# Antibody mutations against a NUMOD4 domain-containing protein

Target, from a Clostridium botulinum NUMOD4 domain-containing protein: MNEIWKEIDGFRNIYYISNLGRVLSFKKIKNGKVMQGTIDKDGYMQVGLTNKKGKKFKKKIHRLVTKVFIPNPNNLPQVNHIDGNKLNNNINNL

Starting antibody Fv, with heavy (HC) and light (LC) chains each numbered sequentially: VH: EVQLVQSGAEVKKPGESLKISCQAFGYTFTDYDIEWIRQMPGQGLEWIGLIRLKVSGKNYNENFKGQATLSADKSSSTAYLQWSSLKASDTAMYFCAREIDGEERNDALAYWGQGTMVTVSS VL: DVVMTQTPLSLPVTPGEPASISCTSGQSLLDSDGDTELHWYLQKPGQSPKLLIYKASNRASGVPDRFSGSGSGTDFTLKISRVEAEDVGVYFCSQTLDDPETFGQGTKLEIK

All structures and binding changes are computer predictions, not laboratory measurements.

## The light chain at target Lys52

Trial 1 puts aspartate in place of LC Glu37 and phenylalanine in place of LC Leu97. Predicted affinity rises, and the variant becomes the baseline. LC Glu37 has no steady contact, whereas aspartate forms a salt bridge with target Lys52. LC Leu97 only grazes that lysine, while phenylalanine adds a backbone hydrogen bond to it and lies against target Lys52 and Lys53. Either mutation could help, since lysine offers both a charged tip and a nonpolar stem.

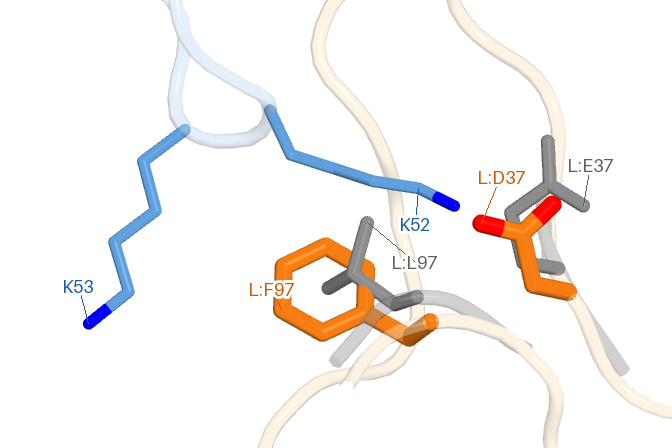
Aspartate at LC 37 and phenylalanine at LC 97 with target Lys52 and Lys53 (old side chains gray, new ones orange, target residues blue). Throughout, dashed lines are the polar contacts of just the one model drawn; some don't hold up in repeat predictions, and the text doesn't count them.

## CDR-H3 and CDR-H1 along the target's lysine-rich loop

With tyrosine in place of HC Glu103 and serine in place of HC Arg105, trial 2 is far less likely to bind, by the model, and is dropped. No reliable pose emerges. In the baseline, HC Glu103 pairs backbones with target Lys30. HC Arg105 hydrogen-bonds to the backbone at target Asn13, Phe26 and Lys28 and rests against target Lys27 and Lys28. Serine is probably too short to span these sites.

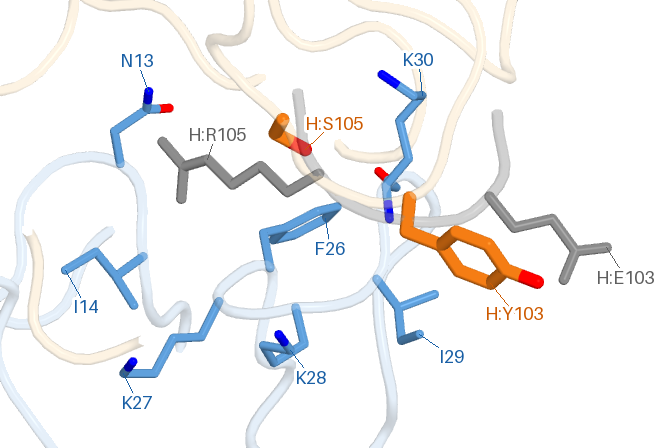
Tyrosine at HC 103 and serine at HC 105, laid onto the earlier pose, with target Asn13 and Phe26 to Lys30.

Trial 3 has serine in place of HC Asp31 and histidine in place of HC Arg105. The modelled interaction gets weaker, so the baseline stands. Serine gives up the aspartate's contact with target Asn31. Histidine touches target Phe26 and Lys30 but lacks the arginine's hydrogen bonds, and HC Glu99 loses its salt bridge to target Lys30.

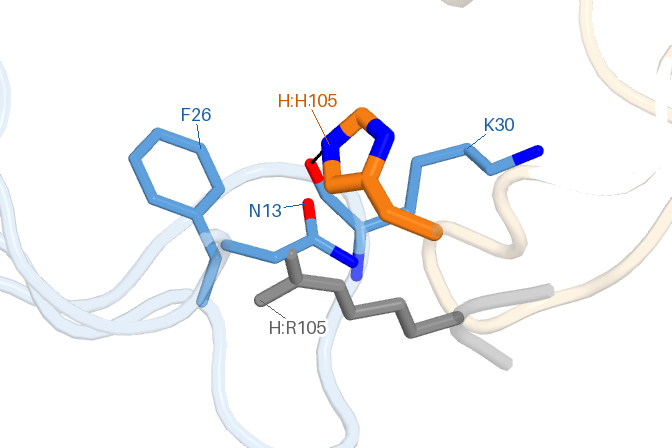
Histidine at HC 105 with target Asn13, Phe26 and Lys30, the old binder laid onto the new pose.

In trial 4, aspartate in place of HC Gly102 accompanies threonine in place of HC Arg105. Predicted affinity falls sharply, and neither is kept. The model cannot place this variant with confidence. HC Gly102 only brushes target Lys30, so losing the arginine's many contacts is the likelier cause, though replacing glycine may also constrain the loop.

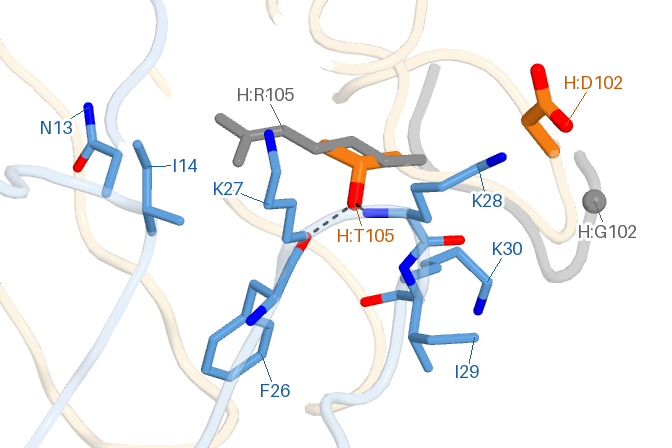
Aspartate at HC 102 and threonine at HC 105 with target Asn13, Ile14 and Phe26 to Lys30.

Trial 5 introduces asparagine in place of HC Asp31 and lysine in place of HC Glu103. It is expected to be a stronger binder and becomes the baseline. HC 31 still rests against target Asn31, and HC 103 keeps its backbone hydrogen bond with target Lys30. These unchanged contacts do not explain the gain.

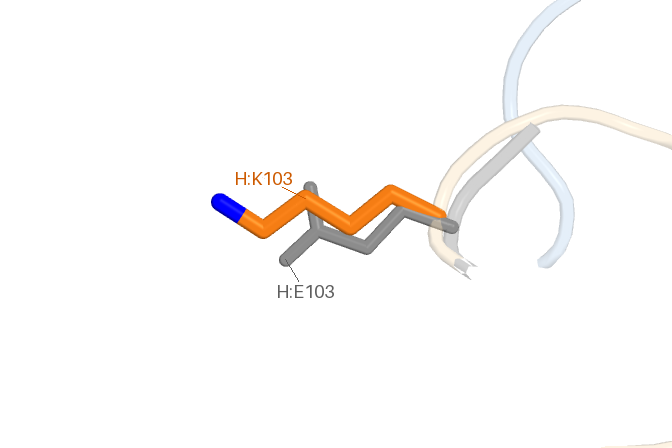
Lysine at HC 103, with no target residue close enough to be drawn.

## CDR-H2 and its neighbours

Trial 6 places isoleucine in place of HC Asn31 and glutamate in place of HC Leu50. Predicted affinity falls, and the pair is discarded. Isoleucine loses most of the contact with target Asn31. Glutamate hydrogen-bonds to target Asn13, where leucine only packs, but HC Arg52 loses its packing on that residue and its bond to the backbone there. The new bond may come at the expense of existing contacts.

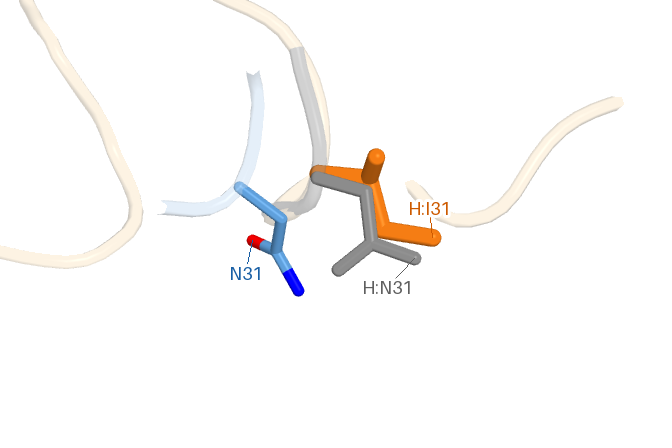
Isoleucine at HC 31 with target Asn31.

With isoleucine in place of HC Val55 and threonine in place of HC Arg105, the modelled interaction in trial 7 gets much weaker, and the baseline holds. Isoleucine keeps the valine's contacts with target Trp5, Tyr16 and Phe26 and adds target Leu24. Threonine only skims the loop that arginine grips, which probably outweighs any added packing.

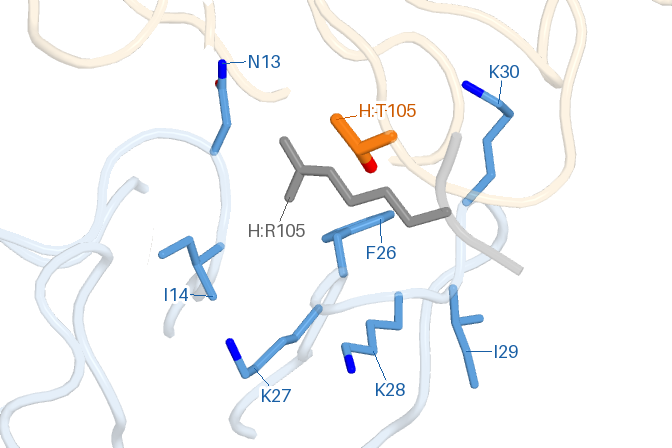
Threonine at HC 105 with target Asn13, Ile14 and Phe26 to Lys30.

Trial 8 tests aspartate in place of HC Val55 alone. The variant is expected to be a far weaker binder and is not retained. It has no dependable pose. Valine sits against the rings of target Trp5, Tyr16 and Phe26, where a carboxylate would presumably shed water without finding a compensating charge.

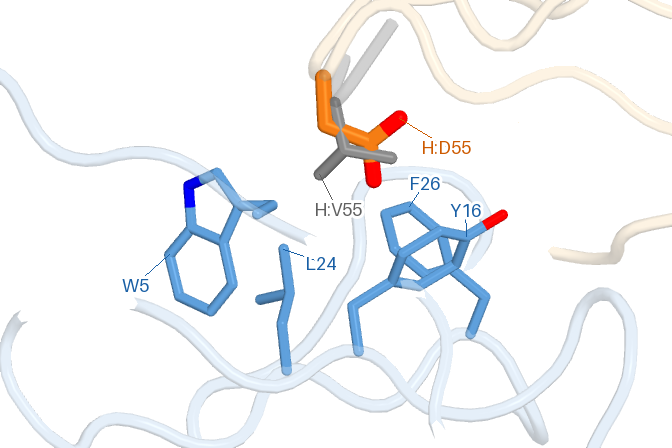
Aspartate at HC 55, laid onto the earlier pose, with target Trp5, Tyr16, Leu24 and Phe26.

## CDR-H1, CDR-L1 and CDR-H2 around the target's loops

Trial 9 combines histidine in place of HC Tyr32 with tyrosine in place of LC Asp33. Predicted affinity is about level, so the baseline stays. Histidine hydrogen-bonds to target Lys30, where the original ring packs. The LC tyrosine trades a salt bridge with target Lys27 for packing on target Ile14, Lys27, Asn51 and Lys52, plus hydrogen bonds with target Lys28 and Thr50. Gains and losses may cancel.

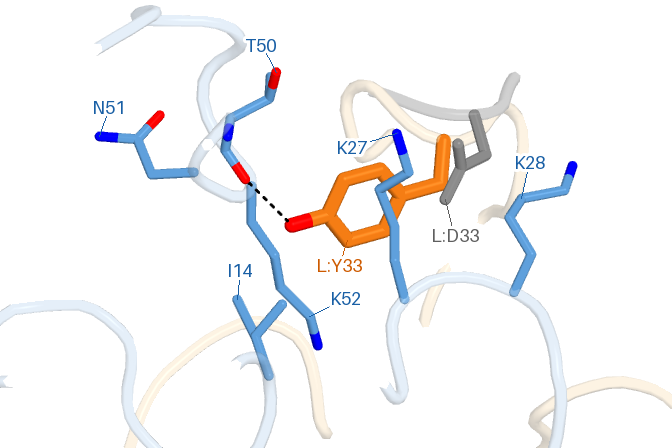
Tyrosine at LC 33 with target Ile14, Lys27, Lys28, Thr50, Asn51 and Lys52.

In trial 10, with lysine in place of HC Arg52, the modelled interaction gets stronger, and this becomes the baseline. Lysine keeps the hydrogen bond to the side chain of target Asn13 and the packing on target Asn13, Tyr16 and Phe26, but drops the arginine's bond to the target backbone. LC Asp33 gains packing on target Lys27. The slimmer side chain may fit more easily, though the contacts do not establish this.

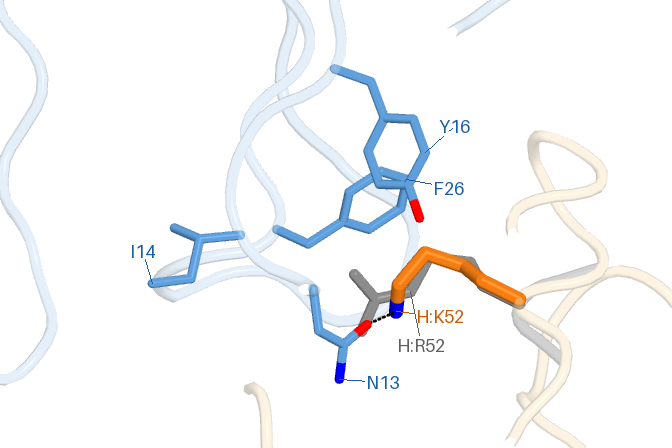
Lysine at HC 52 with target Asn13, Ile14, Tyr16 and Phe26.

Phenylalanine in place of HC Tyr32, in trial 11, leaves predicted affinity essentially unchanged and is not adopted. Both rings lie against target Lys30, suggesting that the hydroxyl adds little.

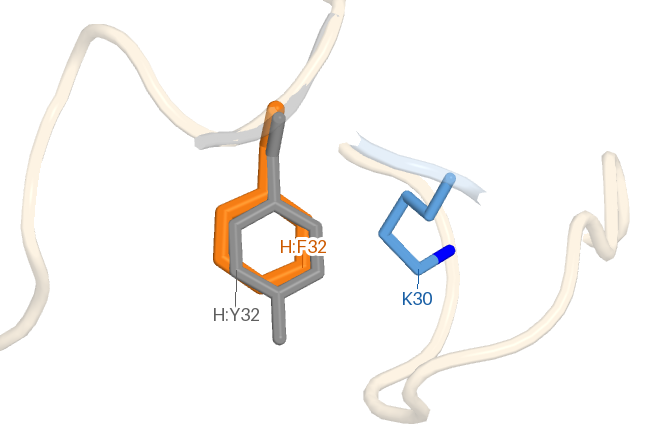
Phenylalanine at HC 32 with target Lys30.

Trial 12, with serine in place of HC Asn31, is about as likely to bind, by the model, and the baseline remains. Asparagine rests on target Asn31, while serine only brushes it and target Lys30. That packing appears dispensable, which also points to HC 105 as the source of the loss in trial 3.

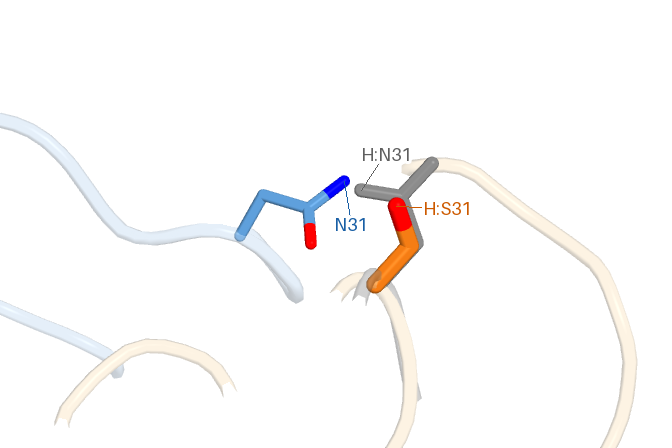
Serine at HC 31 with target Asn31.

## The region around target Asn13 and Phe26

Trial 13 carries phenylalanine in place of HC Lys52 and tyrosine in place of HC Arg105. Predicted affinity drops steeply, and both are rejected. No credible pose is found. Both original side chains are long, flexible and hydrogen-bonded to target Asn13, an arrangement that rigid rings probably cannot reproduce.

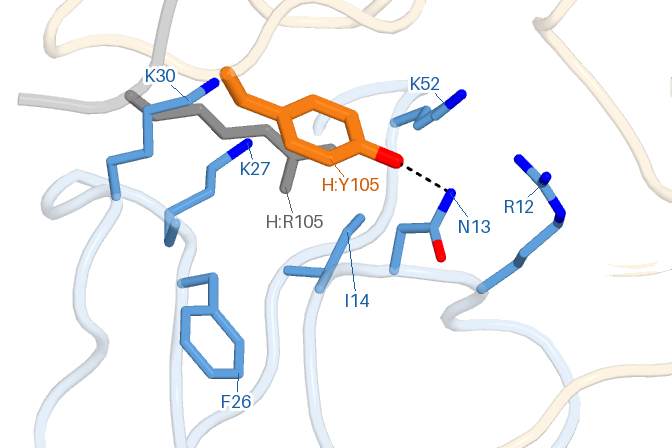
Tyrosine at HC 105 with target Arg12 to Ile14, Phe26, Lys27, Lys30 and Lys52.

With phenylalanine in place of HC Arg105 and asparagine in place of LC Asp37, trial 14 is expected to be a much weaker binder and is set aside. Phenylalanine keeps the contacts with target Lys28 but cannot donate the arginine's bonds to target Asn13 and Phe26. Neutral asparagine forfeits the salt bridge to target Lys52. Both losses may contribute.

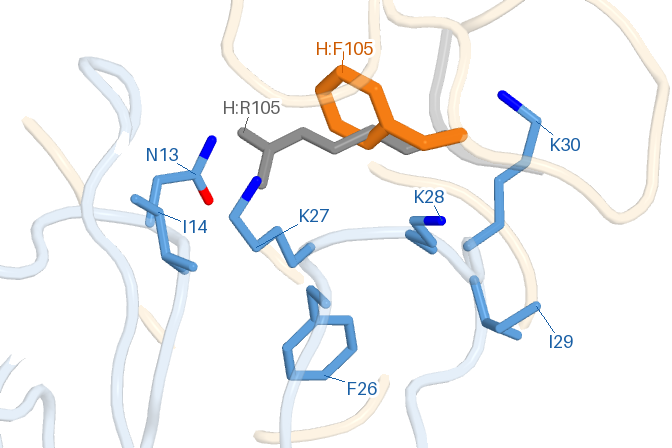
Phenylalanine at HC 105 with target Asn13, Ile14 and Phe26 to Lys30.

Trial 15 pairs valine in place of HC Leu50 with proline in place of HC Lys52. It is much less likely to bind, by the model, leaving the baseline intact. Its pose is uncertain. Both original residues contact target Asn13; valine has less reach, and proline cannot supply the lysine's hydrogen bond and may distort CDR-H2.

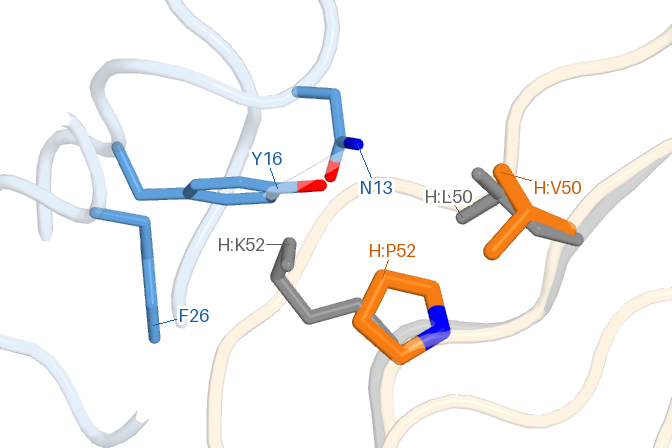
Valine at HC 50 and proline at HC 52, laid onto the earlier pose, with target Asn13, Tyr16 and Phe26.

In trial 16, glutamate in place of HC Asp33 leaves the modelled interaction about as strong and is not kept. The longer side chain turns a marginal contact with target Asn13 into a hydrogen bond. However, HC Lys52 stops packing there and HC Glu99 loses its salt bridge to target Lys30, possibly offsetting it.

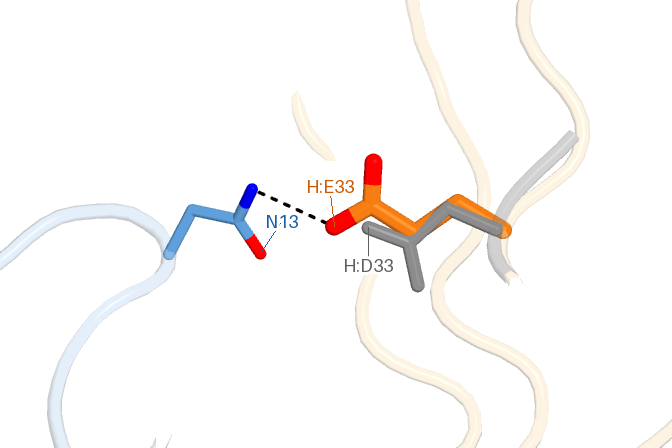
Glutamate at HC 33 with target Asn13.

## CDR-H3 beside target Ile29

Trial 17 uses histidine in place of HC Lys103. Predicted affinity holds steady, and the baseline is retained. Histidine adds packing on target Ile29 and preserves the backbone bond with target Lys30, consistent with a position that binds mainly through its main chain.

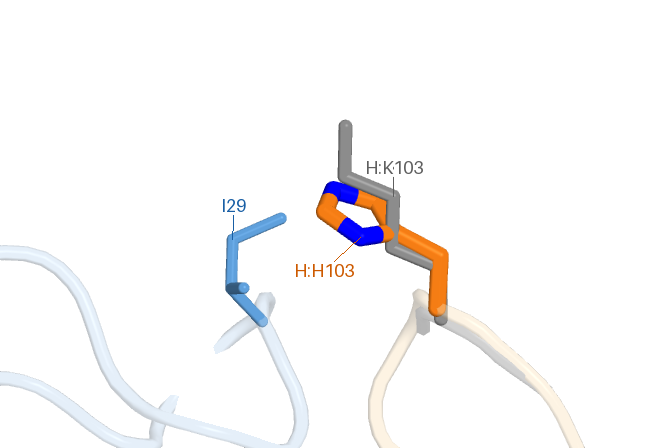
Histidine at HC 103 with target Ile29.

## The overall interface

The best design comes from trial 10 and carries LC Asp37, LC Phe97, HC Asn31, HC Lys52 and HC Lys103. Its interface is modelled with confidence, and it is expected to be a far stronger binder than the starting antibody.

Final sequence: VH: EVQLVQSGAEVKKPGESLKISCQAFGYTFTNYDIEWIRQMPGQGLEWIGLIKLKVSGKNYNENFKGQATLSADKSSSTAYLQWSSLKASDTAMYFCAREIDGKERNDALAYWGQGTMVTVSS VL: DVVMTQTPLSLPVTPGEPASISCTSGQSLLDSDGDTDLHWYLQKPGQSPKLLIYKASNRASGVPDRFSGSGSGTDFTLKISRVEAEDVGVYFCSQTFDDPETFGQGTKLEIK

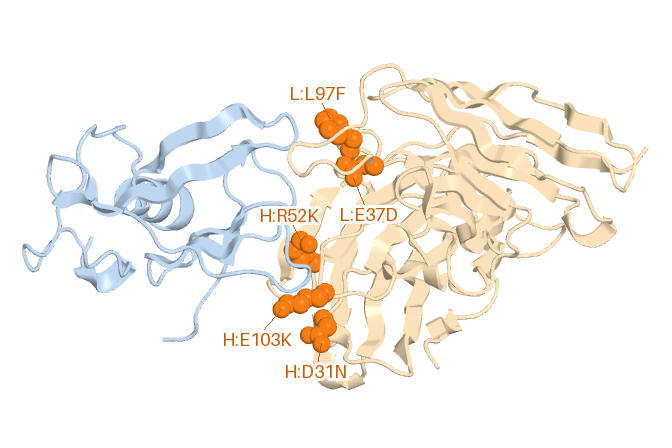
The final complex, with the target pale blue, the binder pale orange and side chains that differ from the start as orange spheres.

The predictions favor arginine at HC 105, where it reaches the target backbone at Asn13 and Phe26. Every variant lacking it has lower predicted affinity, although each also carries another mutation. They favor a nonpolar residue at HC 55 against target Trp5, Tyr16 and Phe26, and lysine over arginine at HC 52 beside target Asn13.

The target's basic loops are met by acidic side chains: LC Asp37 and HC Asp107 at target Lys52, HC Glu99 at target Lys30, LC Asp33 at target Lys27 and LC Asp99 at target Arg12. Phenylalanine at LC 97, tested only together with LC Asp37, adds packing on target Lys52 and Lys53. HC 31, 32 and 103 tolerate some variation.

The predictions argue against aspartate at HC 55, short or aromatic replacements at HC 105 and, less certainly, phenylalanine or proline at HC 52. They also give no advantage to new contacts that displace existing ones.